Q: What surface of the target does this binder cover?

A: It covers a patch of helices and loops on a DUF551 domain-containing protein, where aromatic side chains lie among acidic ones. The binder is a 94-residue minibinder that meets the patch mainly through its strands. All structures and outcomes here are predictions from a structural model, plausible but untested by experiment.

Q: The target sequence is: MNKFLANASAEVLELLDEVADEMVSLFSLSEAEAVARINAQWPEQKFLEDSDIVLHEDAYYWALFIYYDGEVPDWAPSADRSSWVPAPKPEAGTEYWTLG

The starting binder, our first parent, is: MRVELKARKDGSLLVRIDGEEEISAYLPEGVPLSFYYRVDDDTRLIIKALYKDGKVTFEVSRREDGEKPKEAPPVEVELPEGVEYVEAVIEVPQ

The predicted pose of the binder on its target:
């Protein structure tokens, strides 16, 4: 059973695990929801190249990018995020919910 | 800032920013792509692409922390049957 839907190298899969962990910690999400949000971000993706864009940034920054649908006014860990609008939760029952 | 993009029918997308090393992404027909690239600690590019109906659309914006985004005009290029790839060059305001 594949946790992440993207066709990805082992290095990228490890990164996506780290992204999920960051989302759980930062935004108090379940792991199932974090994984679903990652799966919804890049449907039908291939991350098989060493030069892939996804490898050019750490998990913390991708967690912000995904959770806020690219609308990140301030990337600092100390930023006040209370007024920011998260991306909507992926619809229940879709293929994105690989962990339930 | 100068962003060069090359998209192929097989879904490969190559991106080069200010003449630097090429970055790879995957842009298959019908699937929107959105990602960012960090230029420096305070500055990021947001790149969006879509290959649909024989056309490739690119949108690039530049965002500095605490500032309004600076957007380049969207670029649309034809990638019809018989053409192997397309290239676009986008100059993003500083």
């Amino acid at each position: 059973m594949n946790k992440f839907l993207a066709n990805a190298s082992a290095e990228v899969l490890e990164l996506l695990d780290e992204v999920a962990d960051e989302m759980v910690s930062l935004f108090s999400l379940s792991e199932a929801e974090a994984v679903a949000r990652i799966n919804a971000q890049w449907p039908e993706q291939k991350f098989l190249e060493d030069s892939d864009i996804v490898l050019h940034e750490d998990a913390y920054y991708w967690a912000l990018f995904i959770y806020y649908d690219g609308e990140v006014p301030d990337w600092a860990p100390s930023a006040d995020r209370s007024s920011w609008v998260p991306a909507p939760k992926p619809e229940a029952g879709t293929e994105y919910w690989t962990l339930g | 800032m100068r962003v060069e993009l090359k998209a192929r029918k097989d879904g490969s997308l190559l991106v080069r920013i200010d003449g630097e090393e090429e970055i790879s992404a995957y842009l298959p027909e019908g699937v929107p792509l959105s990602f960012y690239y960090r230029v420096d600690d305070d500055t990021r590019l947001i790149i969006k692409a879509l290959y649909k109906d024989g056309k490739v659309t690119f949108e690039v914006s530049r965002r500095e922390d605490g500032e309004k985004p600076k957007e380049a005009p969207p670029v649309e290029v034809e990638l019809p049957e018989g053409v192997e790839y397309v290239e676009a060059v986008i100059e993003v305001p500083q």

What does the swap G66A do to it?

A: Predicted binding stays about the same, so the parent is kept. Binder Gly66, in a loop, only grazes target Pro73. Alanine makes a backbone hydrogen bond with that proline and rests against target Asp74, but these additions bring no clear benefit.

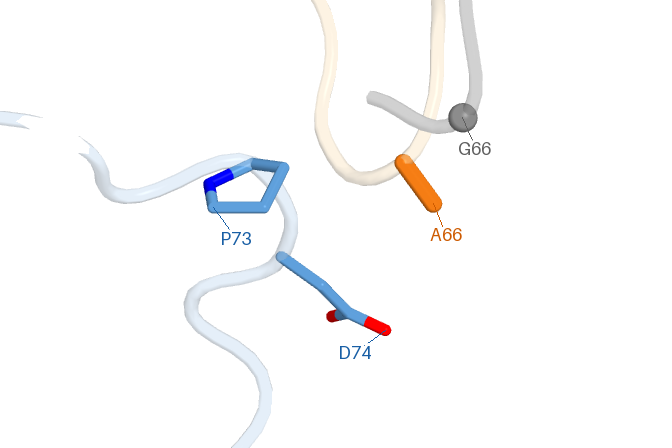
G66A beside target Pro73 and Asp74, with the old side chain in gray, the new one in orange and target residues in blue. Only one of the repeated predictions is pictured each time, with dashes for its possible hydrogen bonds; only those that persist from model to model count as bonds in the text.

Q: What about V31R, in another loop?

A: The modelled interaction is essentially unchanged. Binder Val31 lies against target Pro43 and Glu44, while arginine keeps only the proline contact. It forms no salt bridge with the glutamate, so a nearby opposite charge does not guarantee a pairing.

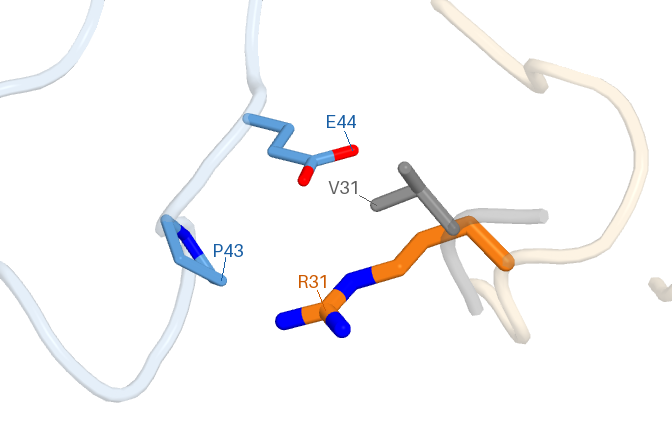
V31R with target Pro43 and Glu44.

Q: And shortening an acidic side chain with E22D?

A: This mutant is predicted to bind much like the parent. Either acid at this loop position just brushes target Ser51. Elsewhere, binder Tyr36 gains a hydrogen bond to the backbone of target Tyr61, without shifting the outcome.

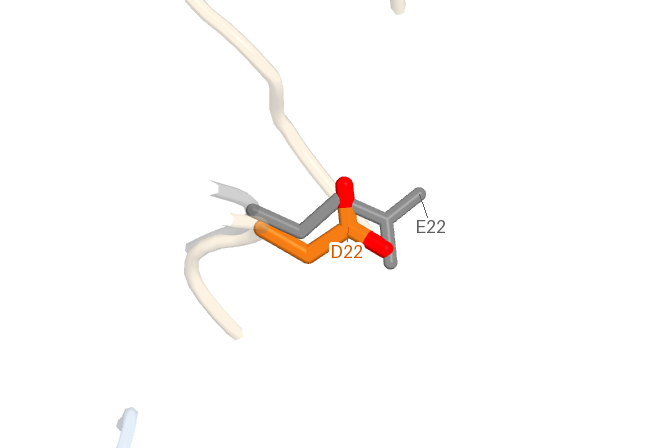
E22D, with no target residue near enough to draw.

Q: How does E87T fare?

A: It makes no appreciable difference to predicted binding. Binder position 87 is on strand 8, where neither glutamate nor threonine keeps in contact with the target.

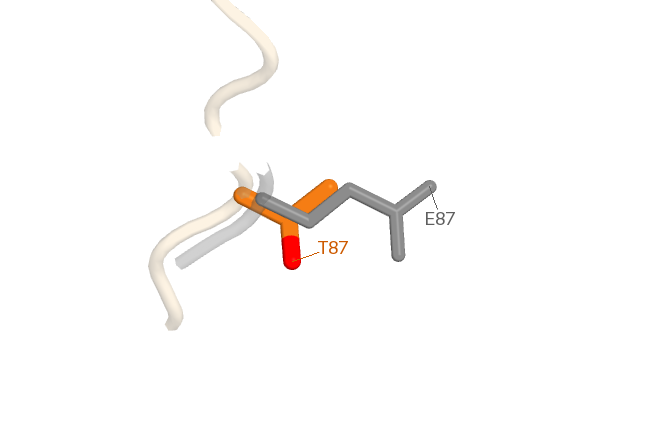
E87T, with no target residue within drawing range.

Q: What happens with S34I and R38T together on strand 4?

A: The modelled interaction holds level, and the starting design remains the parent. Binder Ser34 skims target Gln41, Trp42 and Phe65, whereas isoleucine settles against Phe65. Binder Arg38 gives up its salt bridge with target Glu57, and threonine hydrogen bonds to that residue instead. A gain may offset a loss, or both swaps may matter little.

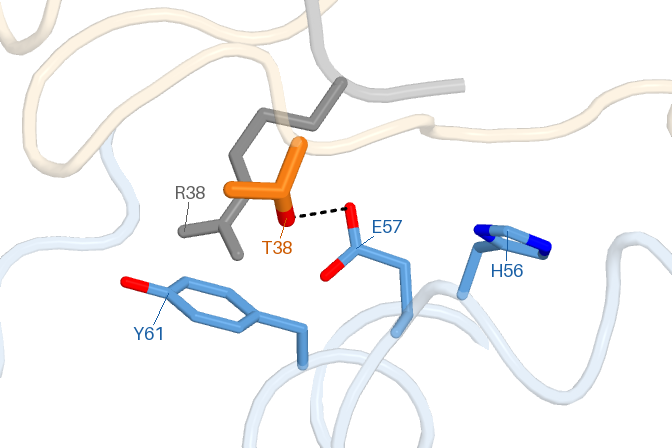
R38T with target His56, Glu57 and Tyr61.

Q: What does Y36T do, on the same strand?

A: The modelled interaction gets much stronger, and this mutant becomes the parent. Binder Tyr36 lies against target Glu57, Trp62, Phe65 and Trp75. Threonine keeps the first three, adds target Tyr61 and hydrogen bonds to Glu57.

Nearby, binder Arg38 trades its salt bridge to target Glu57 for packing and gains a backbone hydrogen bond with target His56. The backbone of binder Asp41 also bonds to target Trp75, though binder Tyr37 leaves target Ile53. The tyrosine ring is probably too bulky here, and a smaller residue lets the surrounding backbone sit better.

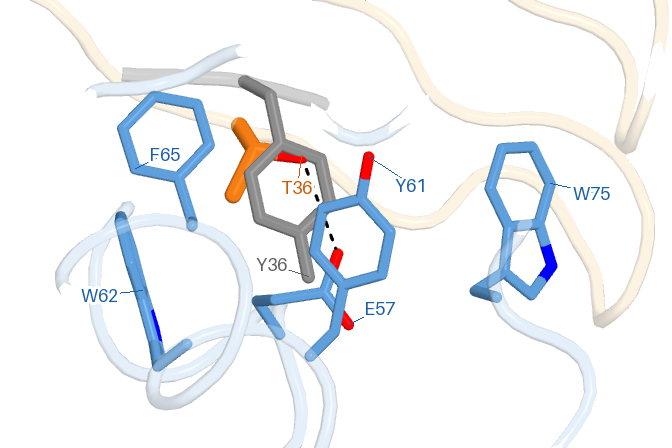
Y36T among target Glu57, Tyr61, Trp62, Phe65 and Trp75.

Q: How about F35W combined with D65S?

A: The pair is predicted to strengthen binding, and both swaps pass into the parent. On strand 4, binder Phe35 touches target Trp42, Phe47, Ile53, Val54 and Trp62, while tryptophan retains only Ile53, so those contacts do not explain the gain.

In a loop, binder Asp65 holds a negative charge close to target Asp74. Serine replaces that repulsion with a hydrogen bond and preserves the packing and hydrogen bond to target Trp75. Charge relief is a plausible reason, but neither swap is seen alone.

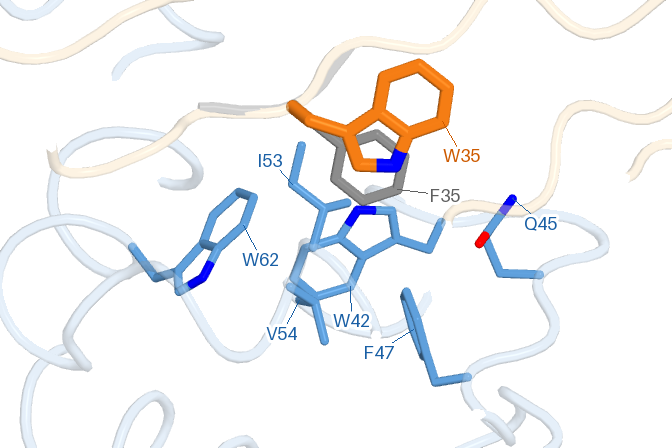
F35W with target Trp42, Gln45, Phe47, Ile53, Val54 and Trp62.

Q: What is the effect of R44M on strand 5?

A: Predicted binding weakens sharply, and the parent stays. In this parent, binder Arg44 forms salt bridges with target Glu57 and Asp58 while lying along Glu57, Tyr61 and Trp75. Methionine preserves the packing but has no charge to offer the acids. Binder Thr36 also loses its hold on target Glu57 and Trp62. A long nonpolar side chain apparently does only part of arginine's job.

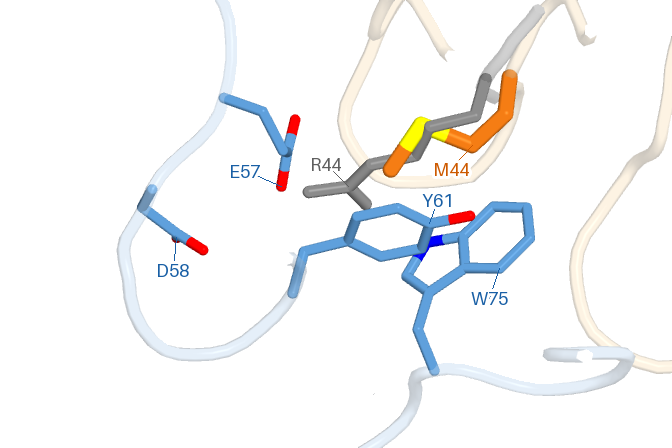
R44M with target Glu57, Asp58, Tyr61 and Trp75.

Q: And R63F on strand 6?

A: The modelled interaction gets weaker, so binder Arg63 is retained. Both side chains rest on target Trp75, and the contacts leave the difference unexplained. A flexible, positive side chain may suit a tryptophan in acidic surroundings better than a rigid, neutral ring does.

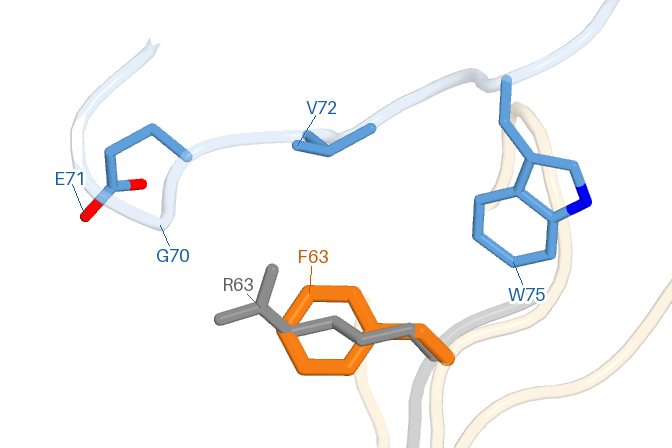
R63F near target Gly70, Glu71, Val72 and Trp75.

Q: What comes of pairing A25V with S65W?

A: Together they are predicted to weaken binding, and neither is kept. On strand 3, binder Ala25 has only glancing contact with target Asp52 and Ile53, while valine fits against Ile53. Tryptophan at binder position 65 lies on target Trp75 and Ala76 but lacks serine's hydrogen bonds to Asp74 and the Trp75 backbone.

Binder Gly66 also loses its bond with target Pro73, and binder Arg38 its salt bridge with target Asp58. The extra packing may not repay these polar losses, though the blame cannot be assigned to one swap.

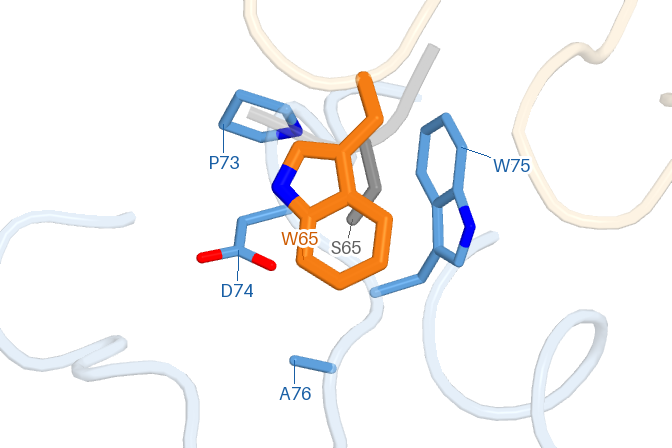
S65W beside target Pro73, Asp74, Trp75 and Ala76.

Q: How does the mutant with R38T and R44V compare?

A: Its modelled interaction is far weaker than the parent's, so both arginines stay. Threonine at binder position 38 hydrogen bonds to target Glu57 but loses the backbone bond with His56 and the salt bridge with Asp58. Valine at binder position 44 still touches target Tyr61 and Trp75, yet pairs with neither acid. Given R44M, losing binder Arg44 could be enough to explain the drop, although this mutant does not separate the swaps.

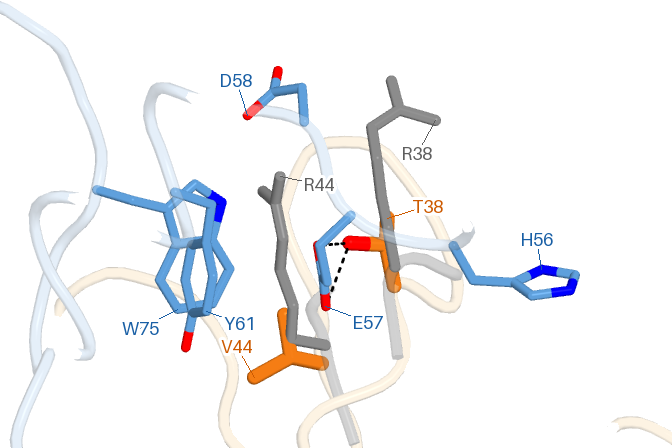
R44V and R38T with target His56, Glu57, Asp58, Tyr61 and Trp75.

Q: What about R44T alone?

A: It is predicted to weaken binding greatly and is set aside. Threonine touches and hydrogen bonds to target Trp75, but the salt bridges to Glu57 and Asp58 and the contact with Tyr61 disappear. Binder Thr36 and Arg38 lose hydrogen bonds too. Methionine, valine and threonine all lack a positive charge, which suggests that this site needs one within reach of the acids.

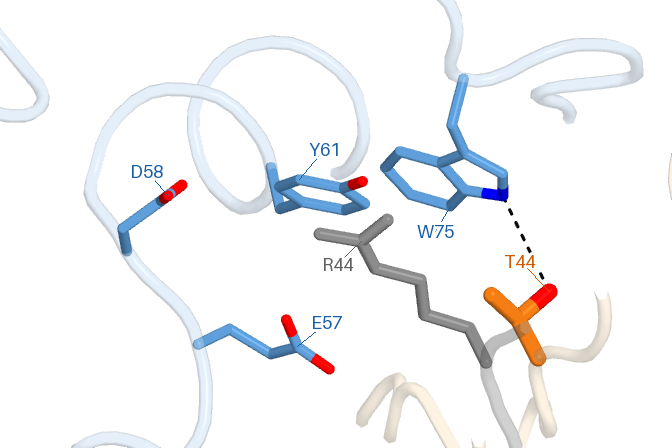
R44T with target Glu57, Asp58, Tyr61 and Trp75.

Q: What do W35Y and S65I do together?

A: Predicted binding is about even with the parent, which stays. Tyrosine at binder position 35 keeps target Ile53, adds Trp42, Phe47 and Trp62, and hydrogen bonds to Gln45. Isoleucine at binder position 65 lies against target Asp74, Trp75 and Ala76 without serine's hydrogen bonds. Binder Thr36 loses its hydrogen bond to target Glu57, and binder Arg44 its salt bridge with target Asp58. The gains and losses may cancel.

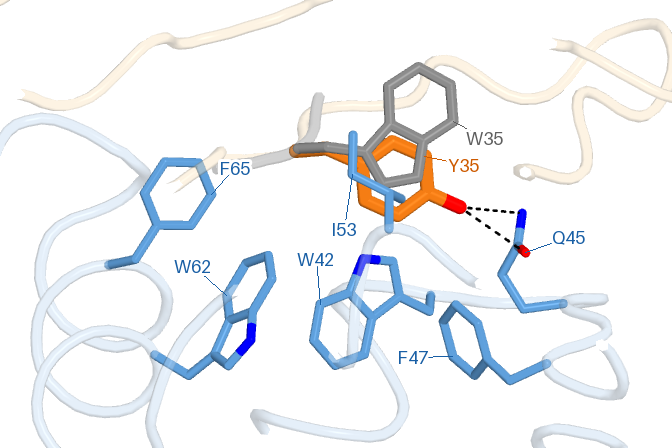
W35Y among target Trp42, Gln45, Phe47, Ile53, Trp62 and Phe65.

Q: And G66I?

A: This swap weakens the modelled interaction and is dropped. In the present parent, binder Gly66 shares a backbone hydrogen bond with target Pro73. Isoleucine makes no lasting contact, and neighbouring binder Ser65 loses its hydrogen bonds to target Asp74 and Trp75. Since alanine is tolerated in the starting design, the likely trouble is a bulky, branched side chain disturbing the loop.

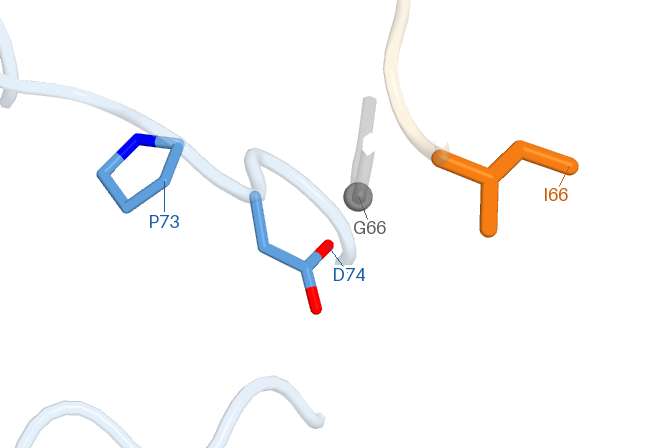
G66I beside target Pro73 and Asp74.

Q: How does R16K turn out?

A: There is no real change in predicted binding, and the parent stands. The swap conserves a positive charge on binder strand 2, where neither residue steadily engages the target.

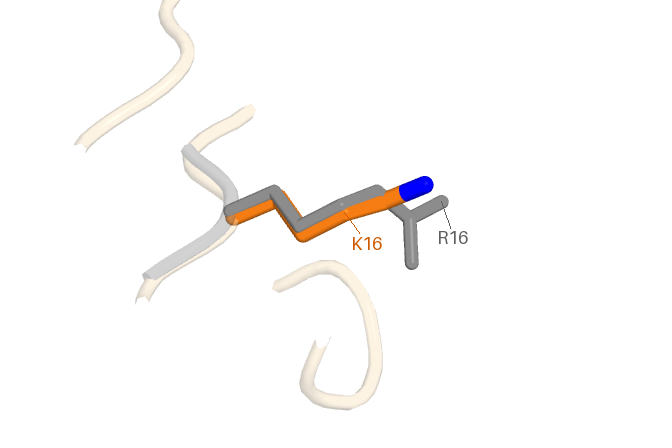
R16K, with no target residue close enough to show.

Q: What happens with T36A?

A: The modelled interaction gets stronger, making this mutant the parent. Alanine gives up threonine's hydrogen bond and packing with target Glu57 but still nestles against Tyr61, Trp62 and Phe65. Binder Tyr37 regains target Ile53, and the backbone of binder Arg38 bonds to target Glu57, while binder Arg44 stops packing against that glutamate.

The trend from tyrosine through threonine to alanine suggests that small size matters more here than a side-chain hydrogen bond.

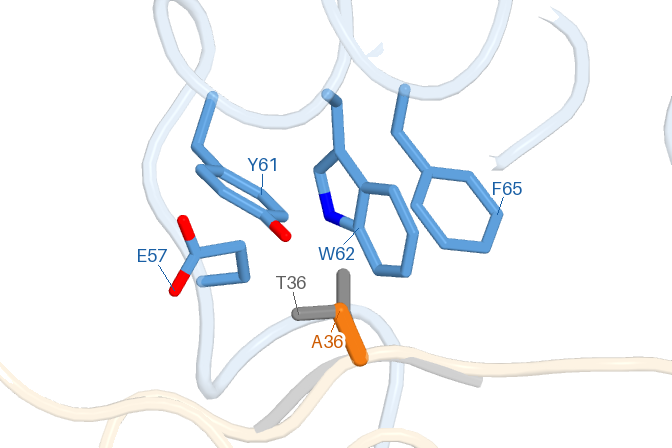
T36A with target Glu57, Tyr61, Trp62 and Phe65.

Q: What about L33Y on strand 4?

A: Binding is predicted to stay much the same, so leucine remains. Binder Leu33 only brushes target Gln41, Trp42, Pro43 and Gln45. Tyrosine lies against the last three and hydrogen bonds to the Pro43 backbone. The contacts do not reveal why this brings no advantage.

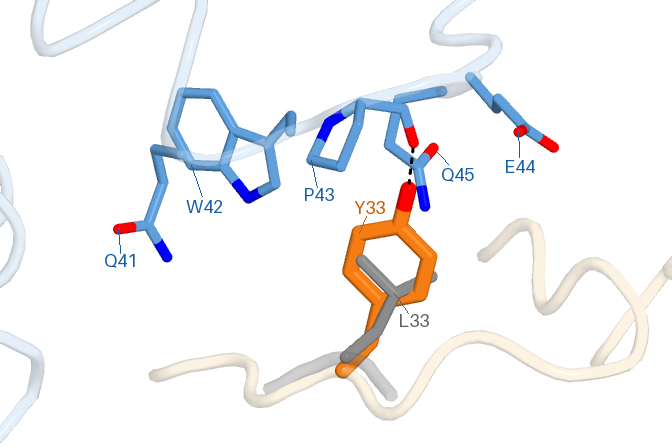
L33Y with target Gln41, Trp42, Pro43, Glu44 and Gln45.

Q: Which design comes out best overall?

A: It is the one carrying F35W, Y36A and D65S relative to the start. Its modelled interaction is far stronger than the starting design's, and its interface is predicted with confidence.

Its sequence is: MRVELKARKDGSLLVRIDGEEEISAYLPEGVPLSWAYRVDDDTRLIIKALYKDGKVTFEVSRRESGEKPKEAPPVEVELPEGVEYVEAVIEVPQ

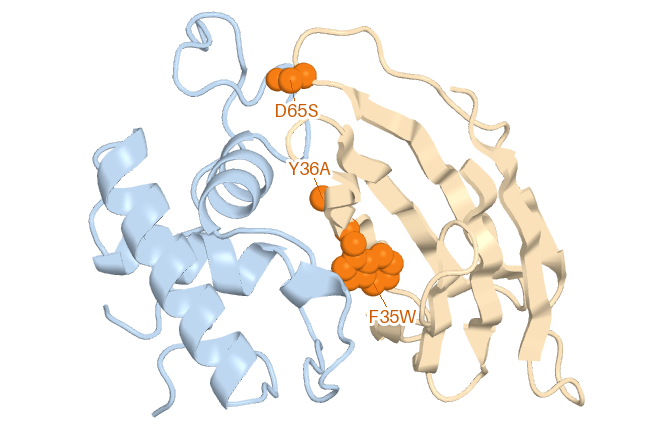
The whole final complex, with the target in pale blue, the binder in pale orange and side chains that differ from the start as orange spheres.

Q: So what does this target want from a binder?

A: The predictions favor a small side chain at binder position 36, best of those tried being alanine, against target Tyr61, Trp62 and Phe65. They also favor binder Arg44, which pairs with target Glu57 and Asp58 while lying on Tyr61 and Trp75. Around target Pro73 to Trp75, they favor arginine over phenylalanine at binder position 63 and a small residue at 66. Serine fits at binder position 65 and an aromatic ring at 35, though that evidence comes only from paired swaps.

Binder Ile23, Ser24 and Tyr26, never varied here, hold the target stretch from Gln45 to His56 through packing and hydrogen bonds. Binder Tyr37 and Arg38 continue the interface along target Ile53, His56 and Glu57.

The predictions argue against bulk at binder positions 36 and 66, a neutral residue at 44 and, more tentatively, an acid next to target Asp74. Extra contacts alone often leave predicted binding unchanged, so a swap is best judged along with what its neighbours gain or lose.